# Binder changes along a β-sheet edge of a Profundicola chukchiensis FG-GAP protein

The surface covered by the binder consists of an exposed β-strand edge, the sheet face beside it, and a flanking helix and loops. It belongs to an FG-GAP repeat-containing protein from Profundicola chukchiensis, and the binder is a 75-residue miniprotein. All structures and binding effects here are predictions from modelled interfaces, not measurements.

Target sequence: MILRFFLLTLFIFGINNLSAQTSLEAQNRILKQFNHLIPTSASFASWTMYEGDINGDKKKDYIFSYILSNKHNRSSHAGSGVILVTKGKSNKFSLLGHIPSSNKNIYAFNAFSKNILHLSEYDAASNYQKVKRQLKYQLKGGKFVRL

Starting binder: MEKIFKIIEESFKDDKDKSKKIKENLKVTILPTDEGLNIKLEINGKKFYFYSPKDSPRSLLYGQIKNIVILELEE

Folding the sequences together gives this model.
Amino acid sequence: MILRFFLLTLFIFGINNLSAQTSLEAQNRILKQFNHLIPTSASFASWTMYEGDINGDKKKDYIFSYILSNKHNRSSHAGSGVILVTKGKSNKFSLLGHIPSSNKNIYAFNAFSKNILHLSEYDAASNYQKVKRQLKYQLKGGKFVRL
Amino acid sequence: MEKIFKIIEESFKDDKDKSKKIKENLKVTILPTDEGLNIKLEINGKKFYFYSPKDSPRSLLYGQIKNIVILELEE
């Protein structure tokens, strides 16, 4: 039936849009809650967020990899970092780990697999064309430990 | 709208096995805004979300996505 197919199509489309909006809300809450982790002269410019059950509690956790720009020169790189958060009480996130970087290097999220966080470190002066090195971290006792 | 997916496909066009896996396992959803792009990438059951502002170099975004796809296709 044409009507039944149309309703199923709308339902599938609505589910996909809701999931994207829910993840945008998580991103915005992370940005607001953890703004204190970055310098006051910087702002979140771009980011990558991985969603999954990272600590085995069968709840959605997030790895949030961010790049900073200077507030006074938004084309100027001001650092990068990675945070791992899990849902806490009252729609707040608990911070499980934080990997800050220097102003001159960019850490970019690659993967999280088998409890290992994979990052690439880029030299910002190379216009992100050269990977300086690969980094691996393992979450142990609530901290990221470099492997 | 399809530019990110085409860039990924072009990066693997000479590897028929990976090209097939991309078509079967990669889903890209783009939600543009006046200030930038919100991107959802789904591959091998994993979900990645990106924000890339208008005034940021797209080369970083494309490099991150390509590297994630490479690593996920190797697993």
């Amino acid at each position: 039936m044409i009507l039944r197919f149309f309703l199923l199509t709308l339902f599938i489309f609505g589910i996909n849009n809701l999931s994207a909006q829910t993840s945008l809300e998580a991103q915005n809450r992370i940005l607001k809650q953890f703004n204190h982790l970055i310098p006051t002269s910087a702002s979140f410019a771009s980011w990558t967020m991985y969603e999954g059950d990272i600590n085995g509690d069968k709840k959605k956790d997030y790895i949030f990899s961010y790049i900073l720009s200077n507030k006074h020169n938004r084309s100027s790189h001001a650092g990068s970092g990675v945070i791992l958060v899990t849902k806490g009480k009252s729609n707040k996130f608990s911070l499980l780990g934080h990997i800050p970087s220097s102003n001159k290097n960019i850490y970019a999220f690659n993967a999280f697999s088998k409890n290992i966080l994979h990052l690439s470190e880029y030299d910002a002066a190379s216009n992100y064309q050269k990977v300086k090195r690969q980094l691996k971290y393992q979450l142990k006792g609530g901290k990221f430990v470099r492997l | 709208m399809e530019k990110i997916f085409k860039i990924i496909e072009e990066s693997f066009k000479d590897d028929k096995d990976k090209s097939k896996k991309i078509k079967e396992n990669l889903k890209v959803t783009i939600l543009p805004t006046d200030e930038g792009l919100n991107i959802k990438l789904e591959i091998n059951g994993k979900k990645f979300y990106f924000y890339s502002p208008k005034d940021s170099p797209r080369s970083l975004l494309y490099g991150q996505i390509k590297n994630i796809v490479i690593l996920e296709l190797e697993e």

In the starting model, the binder's third strand pairs with the target edge through backbone hydrogen bonds to target W47, M49 and E51. Its third helix lies across the sheet face, from target Y128 to N110. Each candidate is made from and compared with the template, the best design so far, and its changes carry forward only if it becomes the new template. All changes are to binder residues.

## The rim and the sheet face

Candidate 1 combines N38Y and E75Y. Binder N38, on the second strand, rests against target L24, and the terminal E75 hydrogen-bonds to target S113. Computed binding goes down. The new Y38 reaches target W47 as well as L24, but Y75 only grazes target H118, and the binder shifts. A new salt bridge from binder D55 to target R74 accompanies the move. The added contacts may not repay the lost hydrogen bond and altered fit.

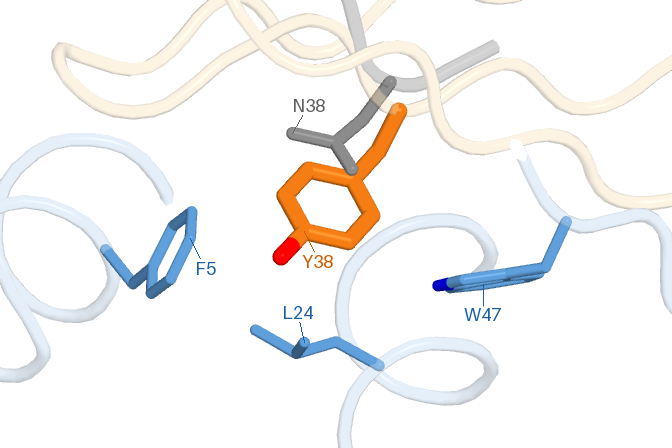
N38Y beside target F5, L24 and W47, with the old side chain gray, the new one orange and target residues blue. Here and below, any dashes link polar atoms that lie close in one sampled model; the text follows the consensus of the predictions, so the two can differ.

Candidate 2 makes Q64E and I68F in the third helix. Binder Q64 hydrogen-bonds to target T48 and lies against A108, while I68 contacts target N110. The pair scores far below the template, and no reliable bound arrangement emerges. Glutamate would put a charge on the sheet face and remove a hydrogen-bond donor, while phenylalanine may be too bulky there.

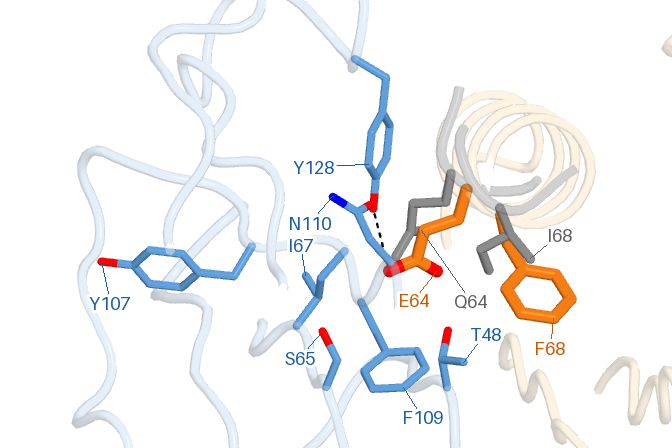
Q64E and I68F with nearby target residues, including T48, F109 and N110.

## The paired strand and the helix beside it

Candidate 3 carries Y51Q and E75M. Binder Y51 pairs with the backbone of target W47 and packs against that residue; E75 supplies the bond to target S113. Predicted binding is sharply reduced, and the model cannot place the binder with confidence. Glutamine could keep the backbone pairing but offers no ring to the tryptophan, and methionine is a poor partner for a serine hydroxyl. Either loss may contribute.

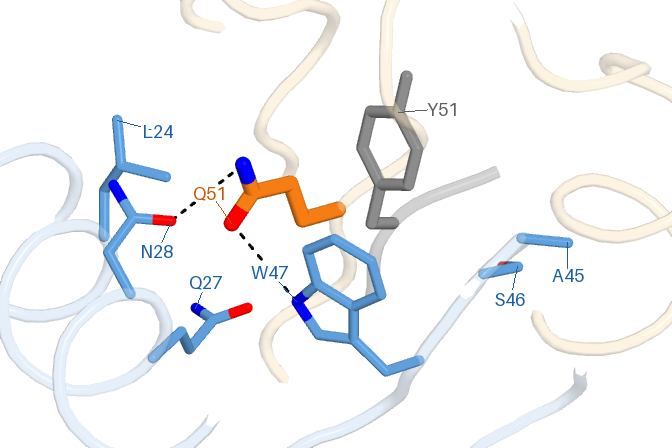
Y51Q near target L24, Q27, S46 and W47.

In candidate 4, Y49L accompanies Q64T. Binder Y49 touches target S23, M49 and E51, pairs with the M49 backbone and hydrogen-bonds to E51. Q64 is the partner of target T48. This candidate underperforms badly in silico, with no dependable pose. Leucine lacks both the ring and the hydroxyl of tyrosine, and threonine may be too short to span the gap from helix to sheet.

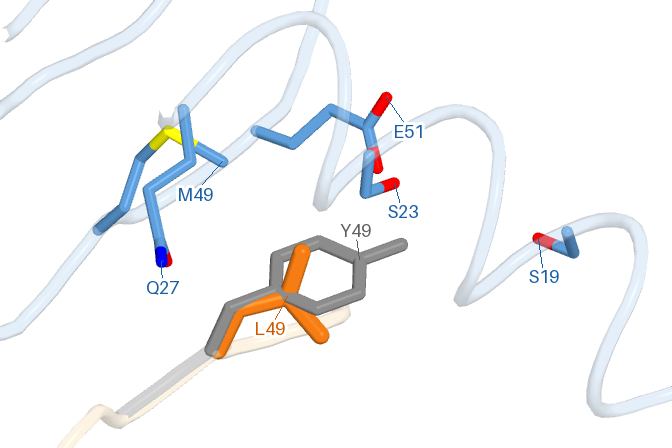
Y49L among target S19, S23, Q27, M49 and E51.

Candidate 5 introduces E72L and E75V near the C-terminus. Binder E72 has no stable target partner, whereas E75 bonds to target S113. The calculation strongly disfavors the pair and leaves its placement uncertain. Two acidic groups become hydrophobic at a probably exposed site, but one lost hydrogen bond hardly explains an effect this large.

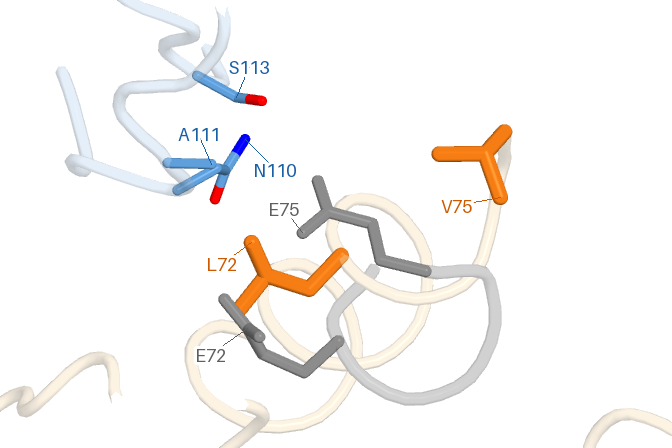
E72L and E75V near target N110, A111 and S113.

Candidate 6 pairs K46W with I68F. Binder K46, at the start of the third strand, lies against target Y50, and I68 meets target N110. Computed binding falls steeply, without a trustworthy complex to inspect. Lysine can lay its flexible chain along an aromatic ring while keeping its charge in water. Tryptophan may fit less easily, although I68F is a suspect for the second time.

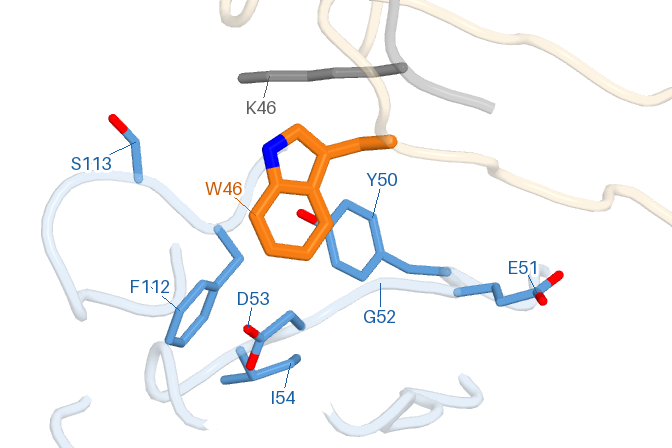
K46W near target Y50, E51, F112 and S113.

Candidate 7 tests K46Y and F50L, replacing the binder residues that cover target Y50 and T48, respectively. It scores well below the template, and its binding geometry is unresolved. Tyrosine may share the fitting problem proposed for tryptophan at position 46. Alternatively, leucine may cover the threonine less fully than a phenyl ring does.

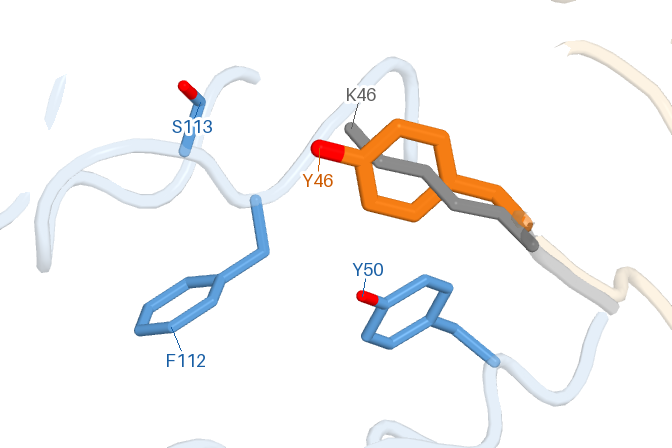
K46Y beside target Y50, F112 and S113.

Candidate 8 contains F50H and N67T. Binder F50 sits on target T48, while N67, in the third helix, only brushes target N110 and S120. Predicted binding is reduced. H50 forms hydrogen bonds to target T48 and the W47 backbone, and T67 keeps just a faint touch on S120. The new bonds may not cover the cost of removing water from histidine and losing nonpolar packing. Threonine is also less suited to a helix.

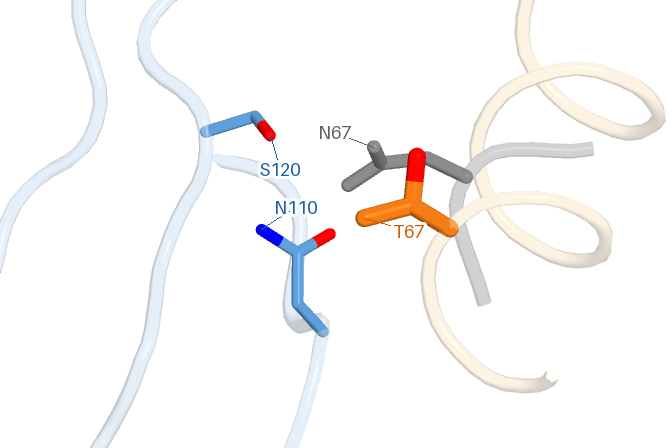
N67T with target N110 and S120.

Candidate 9 makes F48Y and Y51P. Binder F48 packs against target Y50 and F109, and Y51 bonds to the backbone of target W47. The result is strongly disfavored by the calculation, which finds no convincing pose. Proline has no backbone NH and fits poorly within a paired strand, making it a likely cause. The hydroxyl added at position 48 could also hurt.

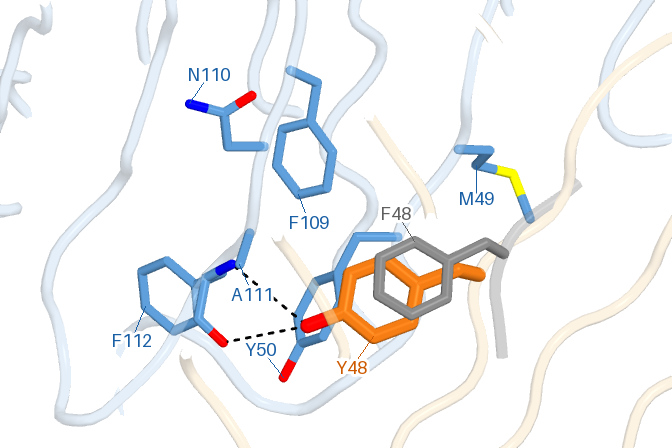
F48Y among target M49, Y50, F109 and F112.

## The flanking contacts and the strand's aromatic residues

Candidate 10 combines N38M and L60I. Binder N38 contacts target L24, and L60, early in the third helix, touches target I67 and Y128. Computed binding drops substantially. M38 merely skims target A20, S23 and Q27, while I60 keeps Y128 but trades target I67 for H77. Both positions lose a hydrophobic partner, which may explain the decline despite new contacts elsewhere.

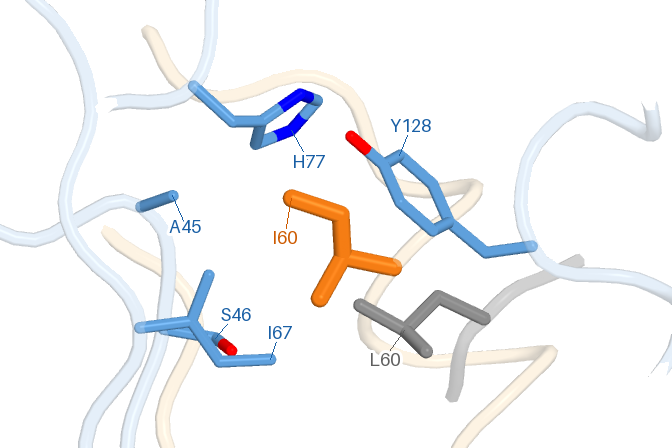
L60I near target I67, H77 and Y128.

Candidate 11 changes two neighbors, with F48Y and Y49H. Binder F48 meets target Y50 and F109, while Y49, on the strand's opposite face, meets target S23, M49 and E51. The candidate scores far below the template and has no reliable docked structure. A hydroxyl may be unwelcome among the aromatic rings, and the shorter histidine may fail to reach E51. Their effects cannot be separated.

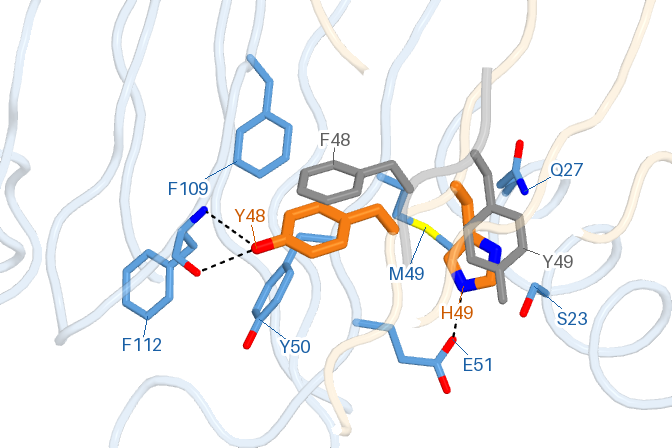
Y49H and F48Y with target S23, M49, Y50, E51 and F109.

Candidate 12 carries L60Y and I68V. Binder L60 lies against target I67 and Y128, and I68 against target N110. It underperforms the template in silico. Y60 keeps both partners and adds target N127, but V68 makes only slight contact with target F109. The binder also shifts, leaving its K47 near the like charge of target K60. Enlarging one helix contact while shrinking another may unsettle how the helix sits.

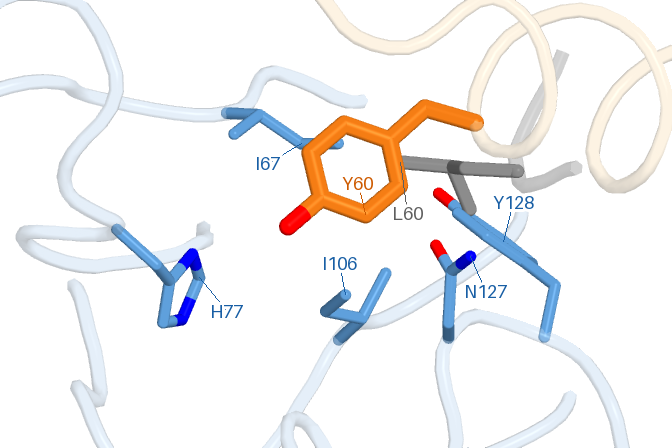
L60Y near target I67, H77, N127 and Y128.

Candidate 13 introduces K27R and F50Y. Binder K27, on the first strand, makes no consistent target contact, and F50 covers target T48. Predicted binding is greatly reduced, with no confident placement. Since K27R preserves charge away from the interface, the added hydroxyl is the likelier cause. Leucine, histidine and tyrosine at position 50 all appear in disfavored pairs, suggesting a need for both phenylalanine's shape and its nonpolar character.

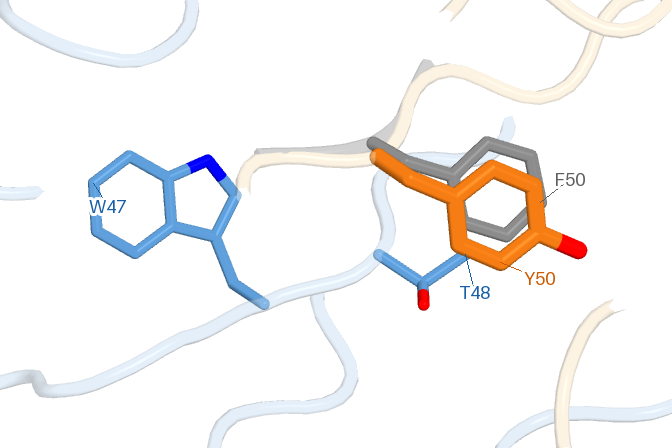
F50Y beside target W47 and T48.

Candidate 14 joins Y49L to P53R. Binder Y49 contacts target S23, M49 and E51, and P53 rests on target A45 and S46 at the end of the strand. Computed binding goes down sharply, and the pose is again uncertain. Leucine removes the tyrosine's hydrogen-bonding hydroxyl, while arginine puts a long, charged chain where a compact ring fitted. Either could disturb the strand pairing.

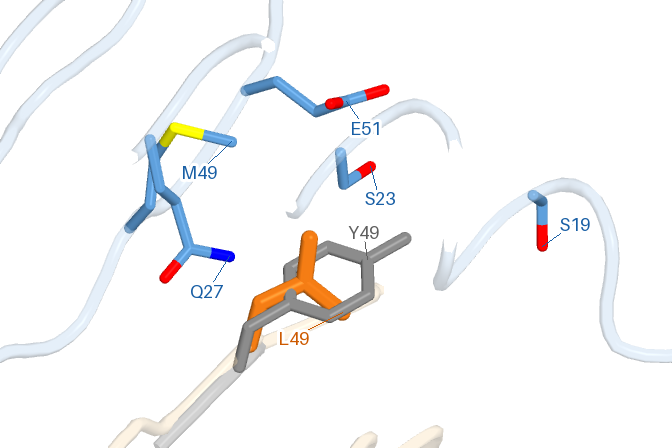
Y49L with target S19, S23, Q27, M49 and E51.

## The connecting loop and the third helix

Candidate 15 makes S56V and L71A. Binder S56, in the loop before the third helix, has no regular target partner, and L71 leans on target N110. This candidate outperforms the template in silico and replaces it. V56 lightly touches target S46 and Y128, and A71 grazes target A111. Binder N67 now packs against target N110, I68 meets target F109, and D55 forms a salt bridge with target R74.

The smaller, helix-friendly alanine may let the helix settle closer, while valine adds nonpolar surface near Y128. Neither change is tested alone. The salt bridge also appears in candidate 1, so it does not guarantee a predicted gain.

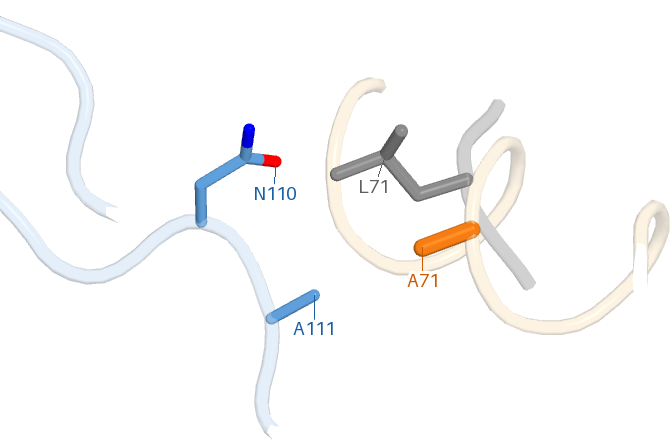
L71A next to target N110 and A111.

Candidate 16 adds K46I and I68F to the new template, in which binder K46 contacts target Y50 and I68 contacts target F109. The calculation heavily disfavors it and gives no dependable pose. I68F has now accompanied a large predicted loss with three different partner changes, which suggests too little room for the ring. K46I may contribute too, as every replacement tried there gives up lysine's charge and flexibility.

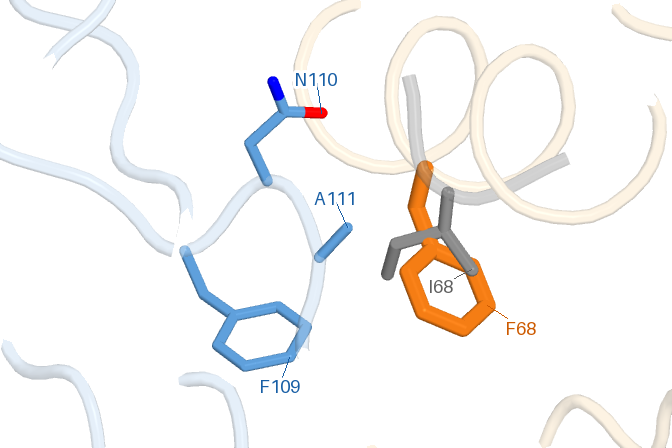
I68F laid onto the template's pose, with target F109, N110 and A111.

Candidate 17 combines S52H and N67S. Binder S52, on the third strand, lacks a steady target contact, and N67 sits against target N110. Predicted binding is improved, and this candidate becomes the template. H52 only brushes target S46, S67 keeps the N110 contact, and binder L60 loses its contact with target I67. A smaller residue at position 67 may ease the helix's fit, but the contacts do not clearly explain the gain.

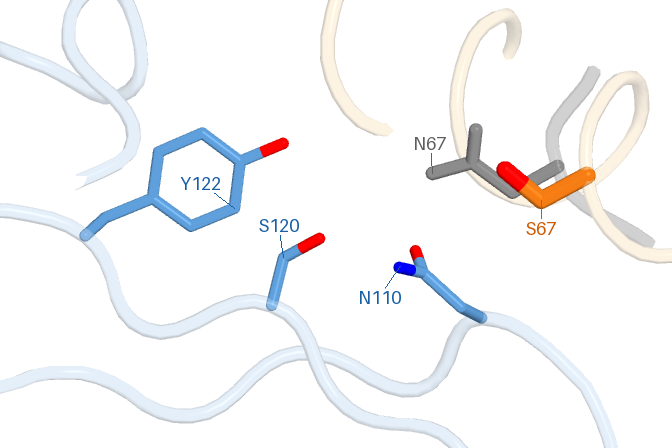
N67S beside target N110, S120 and Y122.

## The interface as a whole

Candidate 17 is the best design overall, carrying S52H, S56V, N67S and L71A. It scores far above the starting binder, and its interface is predicted with confidence.

Final binder: MEKIFKIIEESFKDDKDKSKKIKENLKVTILPTDEGLNIKLEINGKKFYFYHPKDVPRSLLYGQIKSIVIAELEE

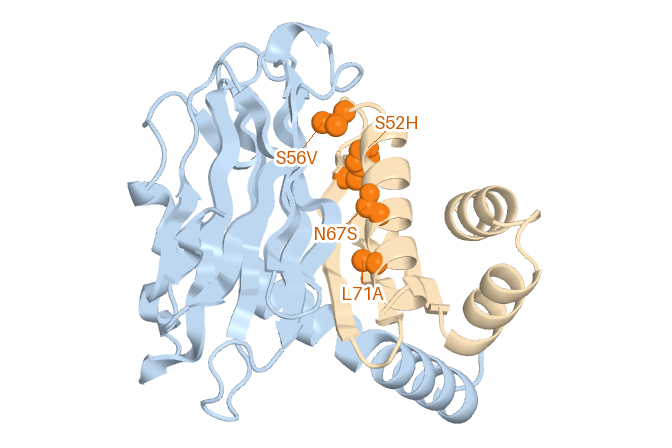
The final complex, with the target pale blue, the binder pale orange and side chains that differ from the start as orange spheres.

The predictions favor a binder strand paired with the backbone of target W47, M49 and E51 and lined with aromatic residues. Binder F48 meets target Y50 and F109, Y49 packs on target M49 and bonds to E51, F50 covers target T48, and Y51 lies against target W47. Flexible K46 and compact P53 bracket this run, and N38 rests on target L24.

Across the sheet face, the favored design places medium-sized nonpolar residues, V56 and L60, against target Y128. It keeps neutral Q64 for hydrogen bonds to target T48 and the F109 backbone, and I68 for packing on F109. Small side chains are favored at binder positions 67 and 71, near target N110.

The disfavored candidates argue against proline within the paired segment, hydroxyls added at binder positions 48 and 50, loss of either tyrosine at 49 or 51, phenylalanine at 68, and hydrophobic replacements for K46 or E75. Because every candidate carries two changes, these preferences remain inferences from predicted effects of pairs.